# Designing a minibinder against a secretion-system sorting domain from Robiginitalea

The target is a Secretion system C-terminal sorting domain-containing protein from Robiginitalea; the sequence used may be only one domain of it. Domains of this family act as signals for protein secretion in related bacteria.

Target sequence: MKQIYLLLFFMGTFGLAAQQTDAVAGSGEARIRLHPNPATANVVYIESDSAAPKTVRVYDLFGKVVLERRLSGDALAIDLLVPGVYMVRVEQKGRYATKKLVVR

The site is a strand surface edged by loops. Its strands offer basic residues (Arg57, Arg89, Arg95, Lys99, Lys100), two tyrosines (Tyr59, Tyr96) and the hydrophobic Val85 and Met87. Glu68 and Glu91 are acidic exceptions. A loop adds Asp60, Leu61, Phe62 and Gly63.

The binder has 83 residues and meets the target mainly through helices 1 and 4. Nobody has made or tested any of these binders: structures and binding effects alike are predictions.

Starting binder: SKEELKRRLLATLRPIVYKSFLRDVARDNNGDEEERRRRRADDDDDDDDDLFDLLGNPEIQKEFNDFIDVLEDVIDEVLEELS

Structure prediction before any mutation:
């Protein structure tokens, strides 16, 4: 089971960042975009439709919070994250969204 | 066996992630803590009853379902790299 992280690291990889369904059902959830994803540098950007501050929590596969930041802008420093796949939970104005983040 | 491994991973991870999720939600509701302390006046109930109240909230249920959907996507990606 520990090999799962290493295999994720190698298999990684063609992000079809342009391919998405625009299923914008207005669910009342925050509309959050993470880019670049996969992330290959020490920063990702979390875009939303609001300028309000964002609280960001990054979880590993086991639900452990490995990074927690409050952002007034869009930039999240991820230099502490090892390559892997993470869940990013963003809270803004009392609304939440969760996104997959792939770190290379 | 890939689908079976996914089911076993999800079954193992879901209760762990659920506990972490509810703890995070309870922290985010710090503004409500003063009201809860007043109502909490020496009742015989545990804090677990408050967690069940969170489960009754349709917005919290929706958020948890979304969180679990993302976890499934993460597990799928992990398992794709094993195949």
């Amino acid at each position: 089971m520990k090999q799962i992280y290493l295999l994720l690291f190698f298999m990684g990889t063609f992000g079809l960042a342009a391919q998405q369904t625009d299923a914008v059902a207005g669910s009342g959830e925050a509309r959050i975009r993470l880019h670049p994803n996969p992330a290959t540098a020490n920063v990702v950007y979390i875009e939303s439709d609001s300028a309000a501050p964002k609280t960001v929590r990054v979880y590993d596969l086991f639900g452990k919070v490995v990074l927690e930041r409050r952002l007034s802008g869009d930039a999240l420093a991820i230099d502490l994250l090892v390559p892997g796949v993470y869940m990013v939970r963003v809270e803004q104005k009392g609304r939440y969204a969760t996104k997959k983040l792939v770190v290379r | 066996s890939k689908e079976e491994l996914k089911r076993r991973l999800l079954a193992t991870l879901r209760p762990i992630v659920y506990k972490s999720f509810l703890r995070d939600v309870a922290r985010d509701n710090n503004g409500d803590e003063e009201e809860r302390r007043r109502r909490r006046a020496d009742d015989d109930d545990d804090d677990d009853d408050d967690l069940f109240d969170l489960l009754g909230n349709p917005e919290i249920q929706k958020e948890f379902n979304d969180f679990i959907d993302v976890l499934e996507d993460v597990i799928d990606e992990v398992l794709e790299e094993l195949s």

Below, each substitution is written with binder numbering and compared with the working design, meaning the best so far.

## 1. Phe21Leu + Asp24Ser + Arg27Lys

All three positions lie on helix 1. In the starting binder, Phe21 packs against target Arg89, Asp24 contacts Arg57 and hydrogen-bonds to Tyr59, and Arg27 has no steady partner. This design is predicted to score far below the working design, which stays unchanged. Its modelled pose is too uncertain to show new contacts. One likely factor is the loss of Asp24's negative charge beside a basic patch.

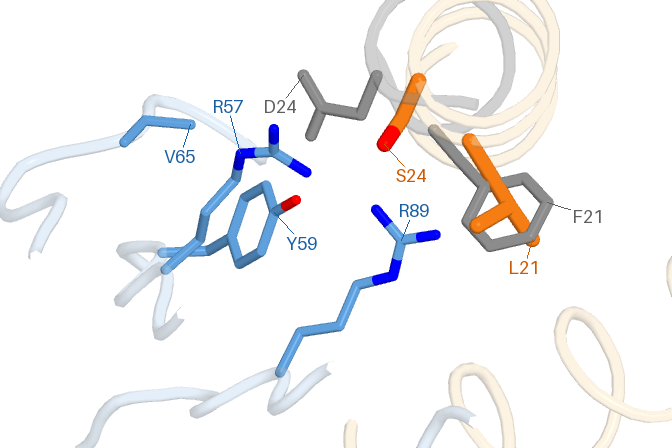
*Phe21Leu and Asp24Ser near target Arg57, Tyr59, Val65 and Arg89, laid onto the earlier pose; old side chains are gray, new ones orange and target residues blue. Each close-up shows one of several predicted models, with close polar atoms joined by dashes; the text goes by what most predictions agree on, which may be fewer bonds.*

## 2. Asp24Ser + Arg27Lys + Leu71Met

Here Leu71, on helix 4, changes along with two helix 1 positions. Leu71 packs on target Met87, while Asp24 holds Tyr59 and touches Arg57. By the score, the design is computed to be far inferior, and none of its substitutions is kept. The binding pose can't be trusted in detail. Serine's lack of charge may again contribute, but the three effects are not separated.

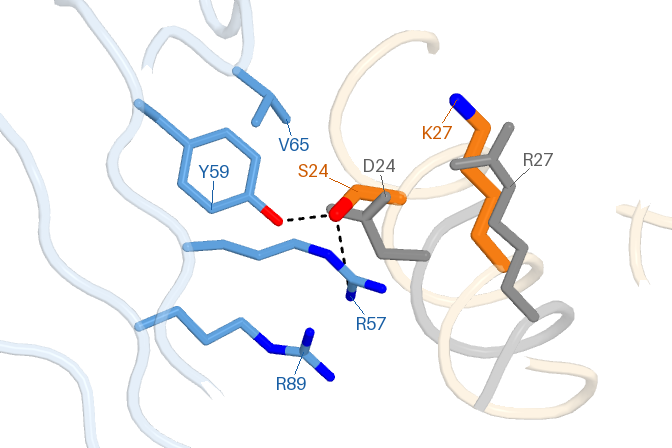
*Asp24Ser and Arg27Lys, with target Arg57, Tyr59, Val65 and Arg89.*

## 3. Phe67Asp + Val70Thr + Val74Lys

These substitutions run along helix 4. Phe67 packs on target Tyr59, Met87 and Thr98; Val70 on Met87, Thr98 and Lys100; Val74 on Leu61, Val85 and Lys100. The predicted ranking is far lower, so the working design stands. No reliable interface emerges from the model. A probable reason is that three hydrophobic contacts become polar or charged at once, with Lys74 also bringing positive charge toward Lys100.

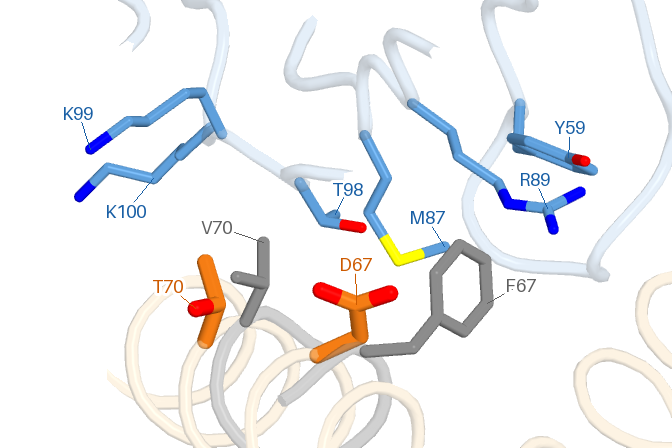
*Phe67Asp and Val70Thr, laid onto the earlier pose, with target Tyr59, Met87, Arg89, Thr98, Lys99 and Lys100.*

## 4. Asp24Ser + Leu55Ala

Asp24 still contacts Arg57 and Tyr59. Leu55, on helix 3, has no steady target contact. The pair is computed to be unfavorable, by a plain rather than a large margin, and is dropped. The model doesn't settle on a dependable pose. Losing the acid near Arg57 could explain part of this, though Leu55Ala may matter too.

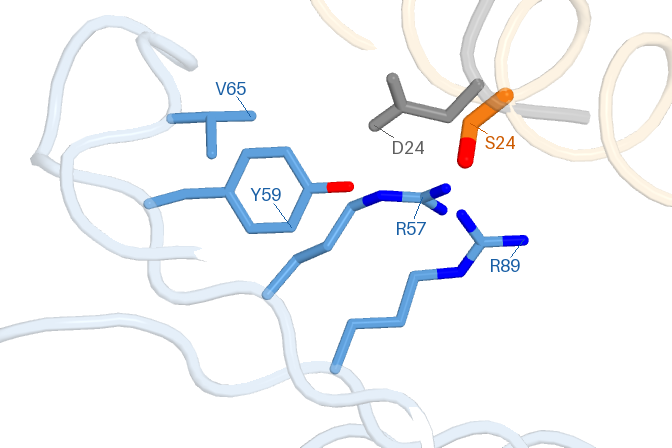
*Asp24Ser, laid onto the earlier pose, with target Arg57, Tyr59, Val65 and Arg89.*

## 5. Asp24Gly + Lys62Ile + Leu71Ile

Asp24 keeps its role at Arg57 and Tyr59, Lys62 on helix 4 only grazes target Glu29, and Leu71 packs on Met87. The design ranks far lower in the predictions, and the working design is retained. Where the new residues would sit is unclear. Glycine has no side chain with which to replace aspartate's charge or hydrogen bond, which is a likely part of the cost.

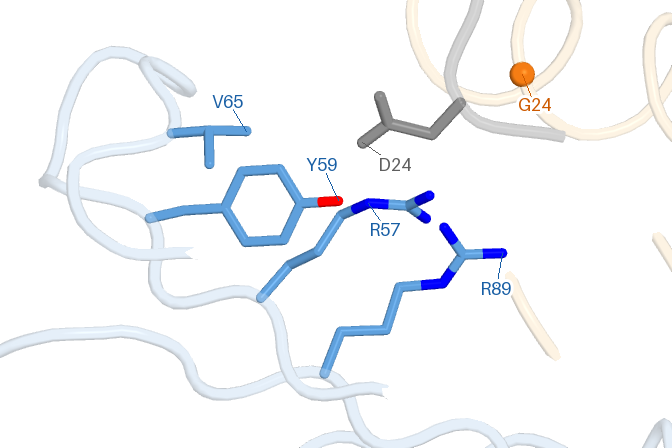
*Asp24Gly, laid onto the earlier pose, with target Arg57, Tyr59, Val65 and Arg89.*

## 6. Asp24Val + Val74Asn + Val78Ser

This combination puts a hydrophobic residue at 24 and polar ones at 74 and 78 on helix 4. Asp24 meets Arg57 and Tyr59, Val74 packs on Leu61, Val85 and Lys100, and Val78 lacks a steady contact. Its predicted score falls far below that of the working design, which remains in place. The pose is again unreliable. The swaps seem mismatched to their surroundings: valine faces arginine, and asparagine faces a partly hydrophobic patch.

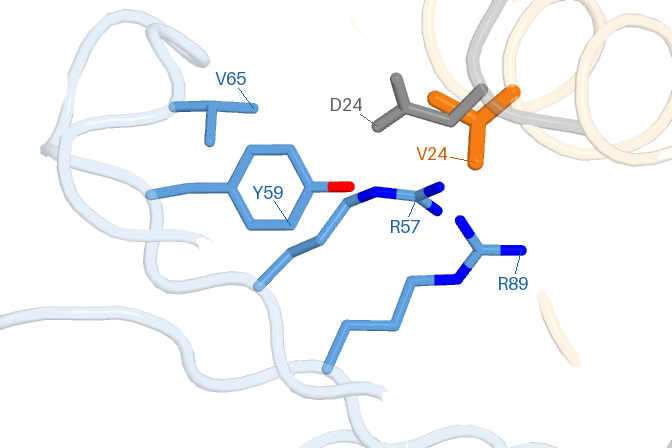
*Asp24Val, laid onto the earlier pose, with target Arg57, Tyr59, Val65 and Arg89.*

## 7. Val17Gln + Glu81Met

Val17, on helix 1, lies loosely against the target loop at Leu61, Phe62 and Gly63. Glu81, near the end of helix 4, packs on Leu7. This design is computed to be favorable and ranks higher, so Gln17 and Met81 both carry forward. The Gln17 side chain now hydrogen-bonds to the backbone of Asp60 and Leu61, while Met81 sits loosely near Val85. The new polar contacts with the loop may help, but the two substitutions are not separated.

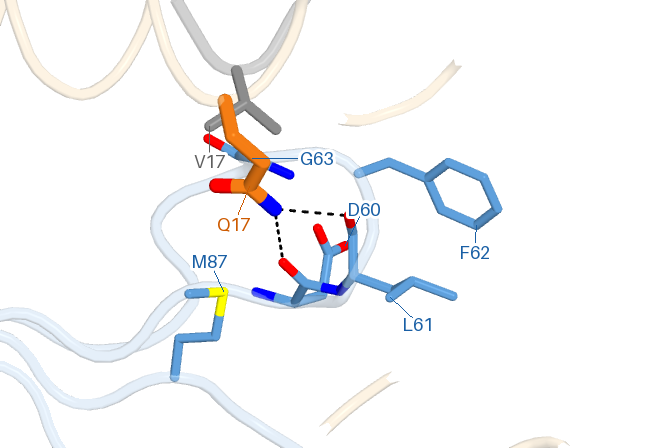
*Val17Gln, with target Asp60, Leu61, Phe62, Gly63 and Met87.*

## 8. Asp24Glu + Leu71Met

In the working design, Asp24 also forms a salt bridge with Arg89, besides its contacts with Arg57 and Tyr59. Leu71 packs on Met87. The predicted outcome is inferior by the score, and neither substitution is kept. Glu24 still bridges Arg57 and Arg89 and hydrogen-bonds to Tyr59, and Met71 still packs on Met87. Gln17 loses its hydrogen bond to Asp60, but the contacts don't clearly account for the drop.

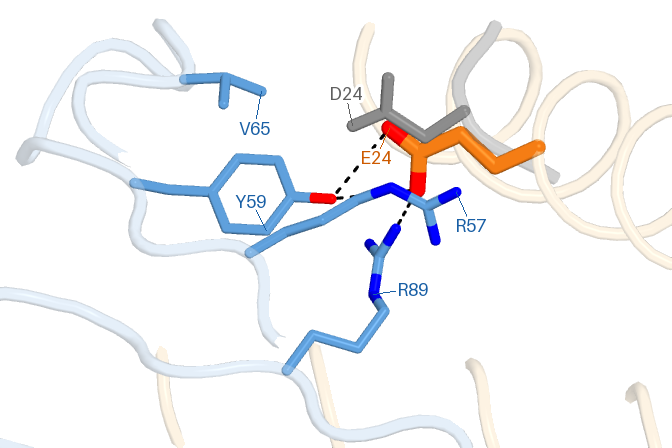
*Asp24Glu, with target Arg57, Tyr59, Val65 and Arg89.*

## 9. Ile16Arg + Asn65Arg + Leu71Met

Ile16 on helix 1 lightly touches target Phe62, Asn65 on helix 4 has no steady contact, and Leu71 packs on Met87. The design is predicted to rank far lower, leaving the working design as it was. Its pose is too doubtful to interpret. Two added positive charges near a largely basic surface may be unhelpful, but which substitution does the damage is unknown.

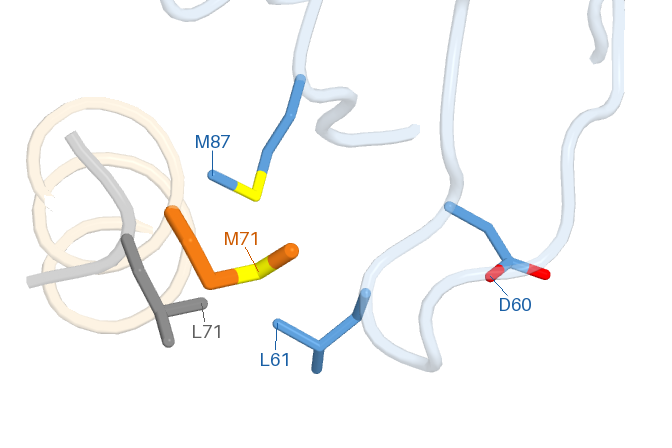
*Leu71Met, laid onto the earlier pose, with target Asp60, Leu61 and Met87.*

## 10. Phe21Ala + Glu63His + Val74Ala

Phe21 packs on Arg89. Glu63, on helix 4, packs on Tyr96 and hydrogen-bonds to its backbone, and Val74 packs on Val85 and Lys100. Computed binding is far inferior, so all three substitutions are discarded. Ala21 has no steady contact, His63 keeps only the packing on Tyr96, and Ala74 keeps only Lys100. The smaller side chains at 21 and 74 probably cover less of the target.

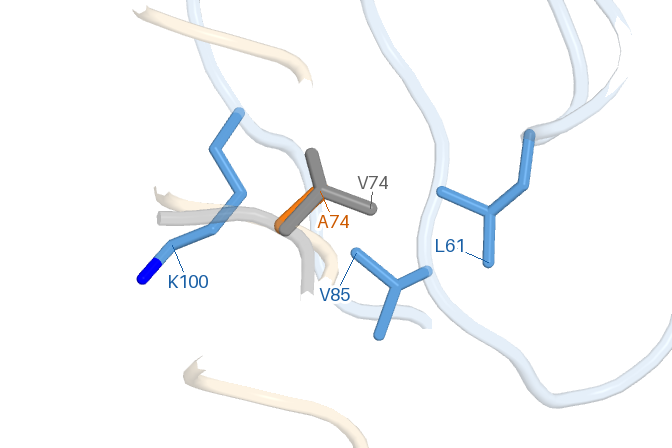
*Val74Ala, with the old binder laid onto the new pose, and target Leu61, Val85 and Lys100.*

## 11. Gln17Leu + Asp24Ser

Gln17 hydrogen-bonds to the backbone of Asp60 and Leu61; Asp24 holds Arg57, Tyr59 and Arg89. The prediction places this design below the working design, which is kept. Leu17 packs on Gly63 and Met87, and Ser24 hydrogen-bonds to Arg57 and Tyr59. The salt bridge to Arg89 is gone, however, as is Phe21's packing there. Serine's missing charge is a reasonable suspect.

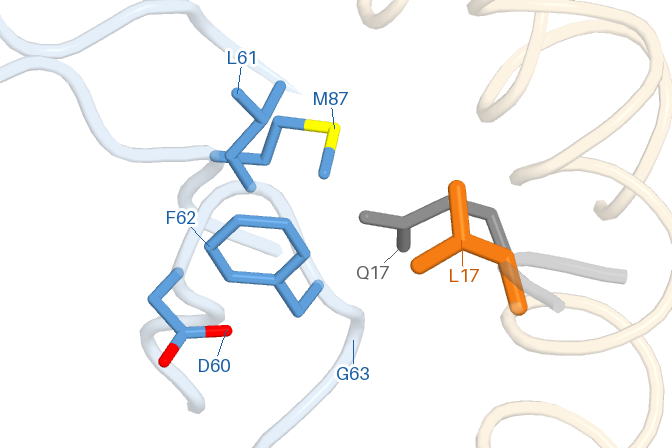
*Gln17Leu, with target Asp60, Leu61, Phe62, Gly63 and Met87.*

## 12. Leu13Phe + Gln17Phe + Phe67Glu

Leu13 on helix 1 packs on Leu61 and Phe62, and Gln17 hydrogen-bonds to the loop backbone. Phe67 packs on Met87, Arg89 and Thr98. This design is predicted to score far above the working design and replaces it, carrying all three substitutions forward. Phe17 packs on Tyr59, Gly63 and Met87. Glu67 forms a salt bridge with Arg89 and a hydrogen bond to Thr98, while Phe13 keeps Phe62. An acid facing Arg89 is a plausible benefit, though no single substitution can claim the gain.

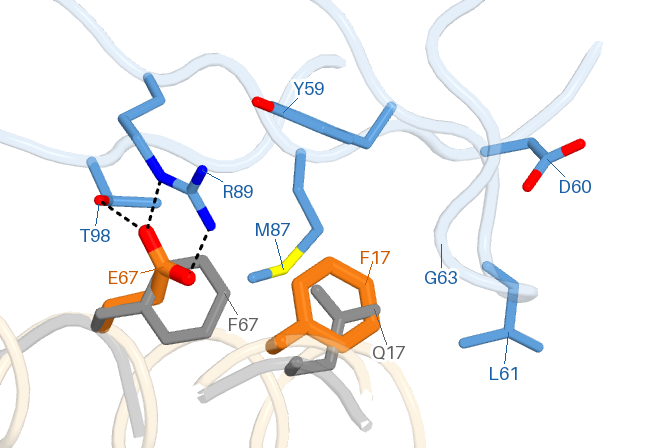
*Gln17Phe and Phe67Glu, with the old binder laid onto the new pose, and target Tyr59, Asp60, Leu61, Gly63, Met87, Arg89 and Thr98.*

## 13. Asp24Ser + Leu71Met

Asp24 now forms salt bridges with Arg57 and Arg89 and a hydrogen bond to Tyr59, while Leu71 packs on Met87. The pair is computed to be strongly unfavorable, and the working design continues without it. No trustworthy pose is available. Serine cannot form either salt bridge, which probably contributes.

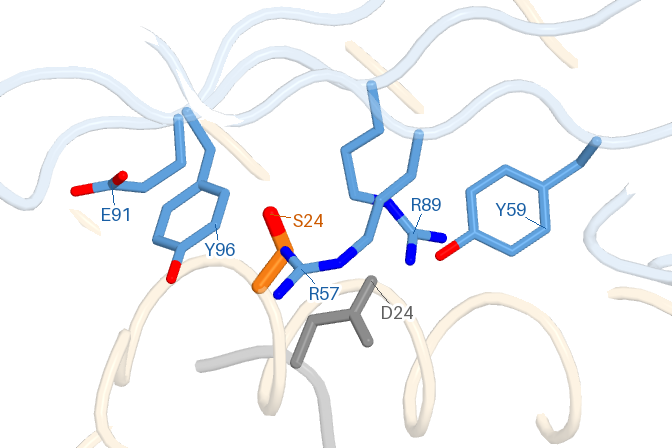
*Asp24Ser, laid onto the earlier pose, with target Arg57, Tyr59, Arg89, Glu91 and Tyr96.*

## 14. Phe13Leu + Ile16Arg + Glu77Thr

Phe13 packs on Phe62, Ile16 lightly touches Phe62 and Gly63, and Glu77 on helix 4 forms a salt bridge with Lys100. The predicted ranking is higher, so Leu13, Arg16 and Thr77 enter the working design. Leu13 still packs on Phe62, and the Arg16 side chain hydrogen-bonds to that residue's backbone. Thr77 packs on Val85 and hydrogen-bonds to Lys100. Threonine's mix of methyl and hydroxyl groups may suit that pair of neighbors, but the gain belongs to the set.

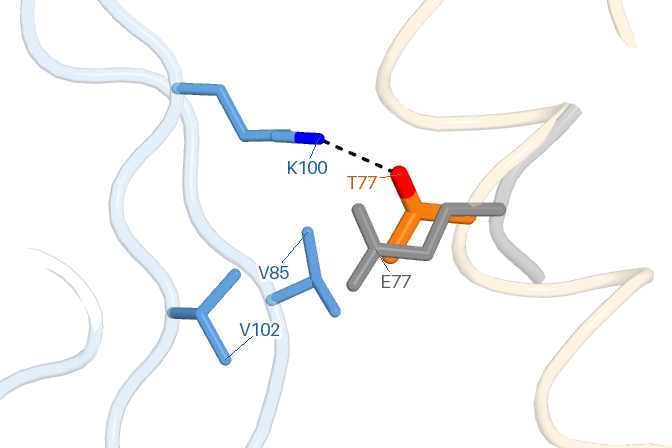
*Glu77Thr, with target Val85, Lys100 and Val102.*

## 15. Phe17Gln + Glu67Phe + Leu71Met

Phe17 packs on Tyr59, Gly63 and Met87. Glu67 bridges Arg89 and hydrogen-bonds to Thr98, and Leu71 packs on Met87. By the score, this design is predicted to be far inferior, and the working design keeps all three original residues. Gln17 regains the Asp60 and Leu61 backbone, and Phe67 packs on Tyr59, Met87 and Thr98. Asp28 and Glu63 now bridge Arg89, yet Arg16 loses its hydrogen bond to Phe62. Removing the acid at 67 may be costly, though Phe17 leaves with it.

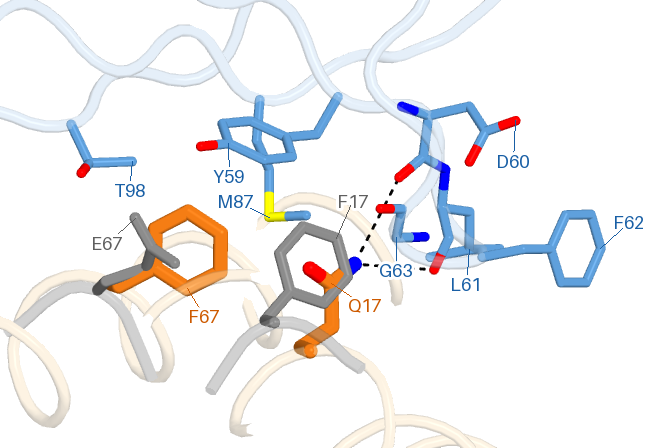
*Phe17Gln and Glu67Phe, with target Tyr59, Asp60, Leu61, Phe62, Gly63, Met87 and Thr98.*

## 16. Asp28Glu + Glu63Pro + Leu71Asn

Asp28 on helix 1 bridges Arg57 and hydrogen-bonds to Tyr96, despite lying close to the like-charged Glu91. Glu63 bridges Arg95 and hydrogen-bonds to the Tyr96 backbone; Leu71 packs on Met87. The design ranks far lower by prediction and is set aside. Its interface is not modelled reliably. Proline tends to disrupt helices and carries no charge for Arg95, so Glu63Pro is a likely contributor.

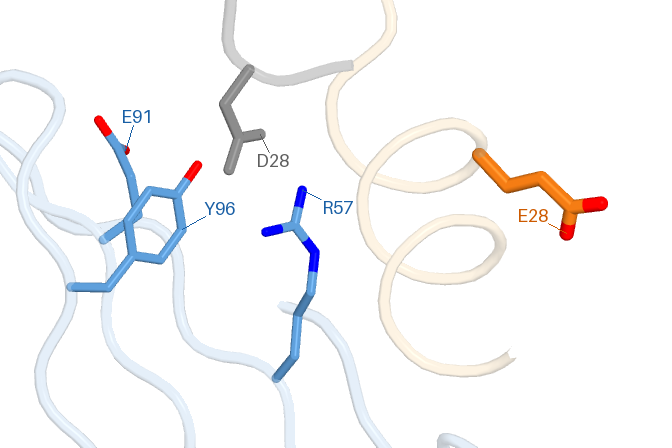
*Asp28Glu, laid onto the earlier pose, with target Arg57, Glu91 and Tyr96.*

## 17. Arg27Lys + Leu71Met

Arg27 forms a salt bridge with Glu68 while lying near the like-charged Arg57, and Leu71 packs on Met87. The predicted score is level with that of the working design, which stays as it is. Lys27 and Met71 reproduce those contacts, although Val70 loses its packing on Met87. Both swaps preserve the basic or hydrophobic character of the original, which fits the small effect.

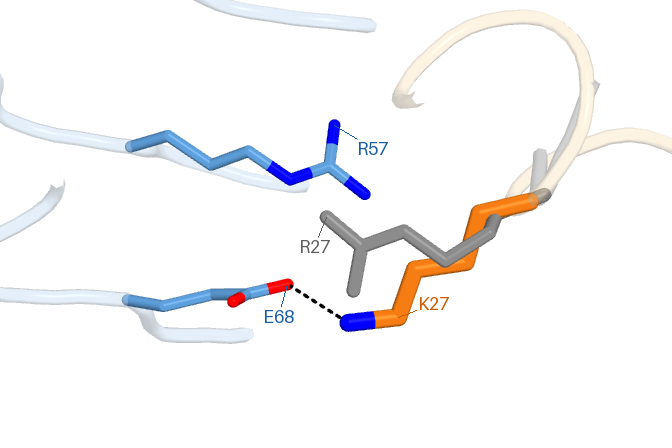
*Arg27Lys, with target Arg57 and Glu68.*

## The best design

The best design is the one from section 14. Relative to the start, it carries Ile16Arg, Val17Phe, Phe67Glu, Glu77Thr and Glu81Met, and it is predicted to rank far higher.

Final binder: SKEELKRRLLATLRPRFYKSFLRDVARDNNGDEEERRRRRADDDDDDDDDLFDLLGNPEIQKEFNDEIDVLEDVIDTVLEMLS

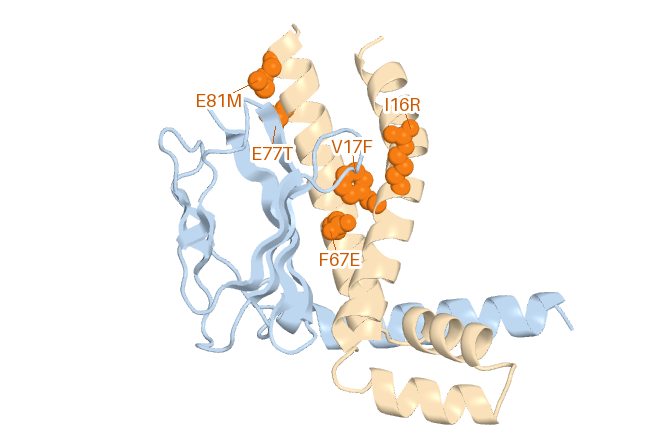
*The whole final complex, with the target pale blue, the binder pale orange and the side chains that differ from the start shown as orange spheres.*

## What this target wants from a binder

The predictions favor acids facing the basic strands. Asp24 is the most tested case: serine, glycine, valine and even glutamate there all accompany lower scores, though never as lone substitutions. Glu67 and Glu63 meet Arg89 and Arg95, and Asp28 meets Arg57. At 27, beside Glu68, arginine or lysine appears acceptable.

Hydrophobic side chains suit the area around Met87, Val85 and the loop. Phe17 does well together with Glu67, but their contributions remain unseparated. Phe21 and Val74 look worth keeping, since every design that shrinks or replaces them scores far lower, always with other changes present. Position 13 accepts leucine or phenylalanine in improved designs, and position 71 seems to tolerate methionine in the final background. Arg16 and Thr77 arrive in a successful set, but Arg16 also appears in a poor one.

The predictions advise against removing the acid at 24, placing lysine or asparagine at 74, or putting proline within helix 4 at 63. Because most substitutions came in groups, these are preferences to test one at a time.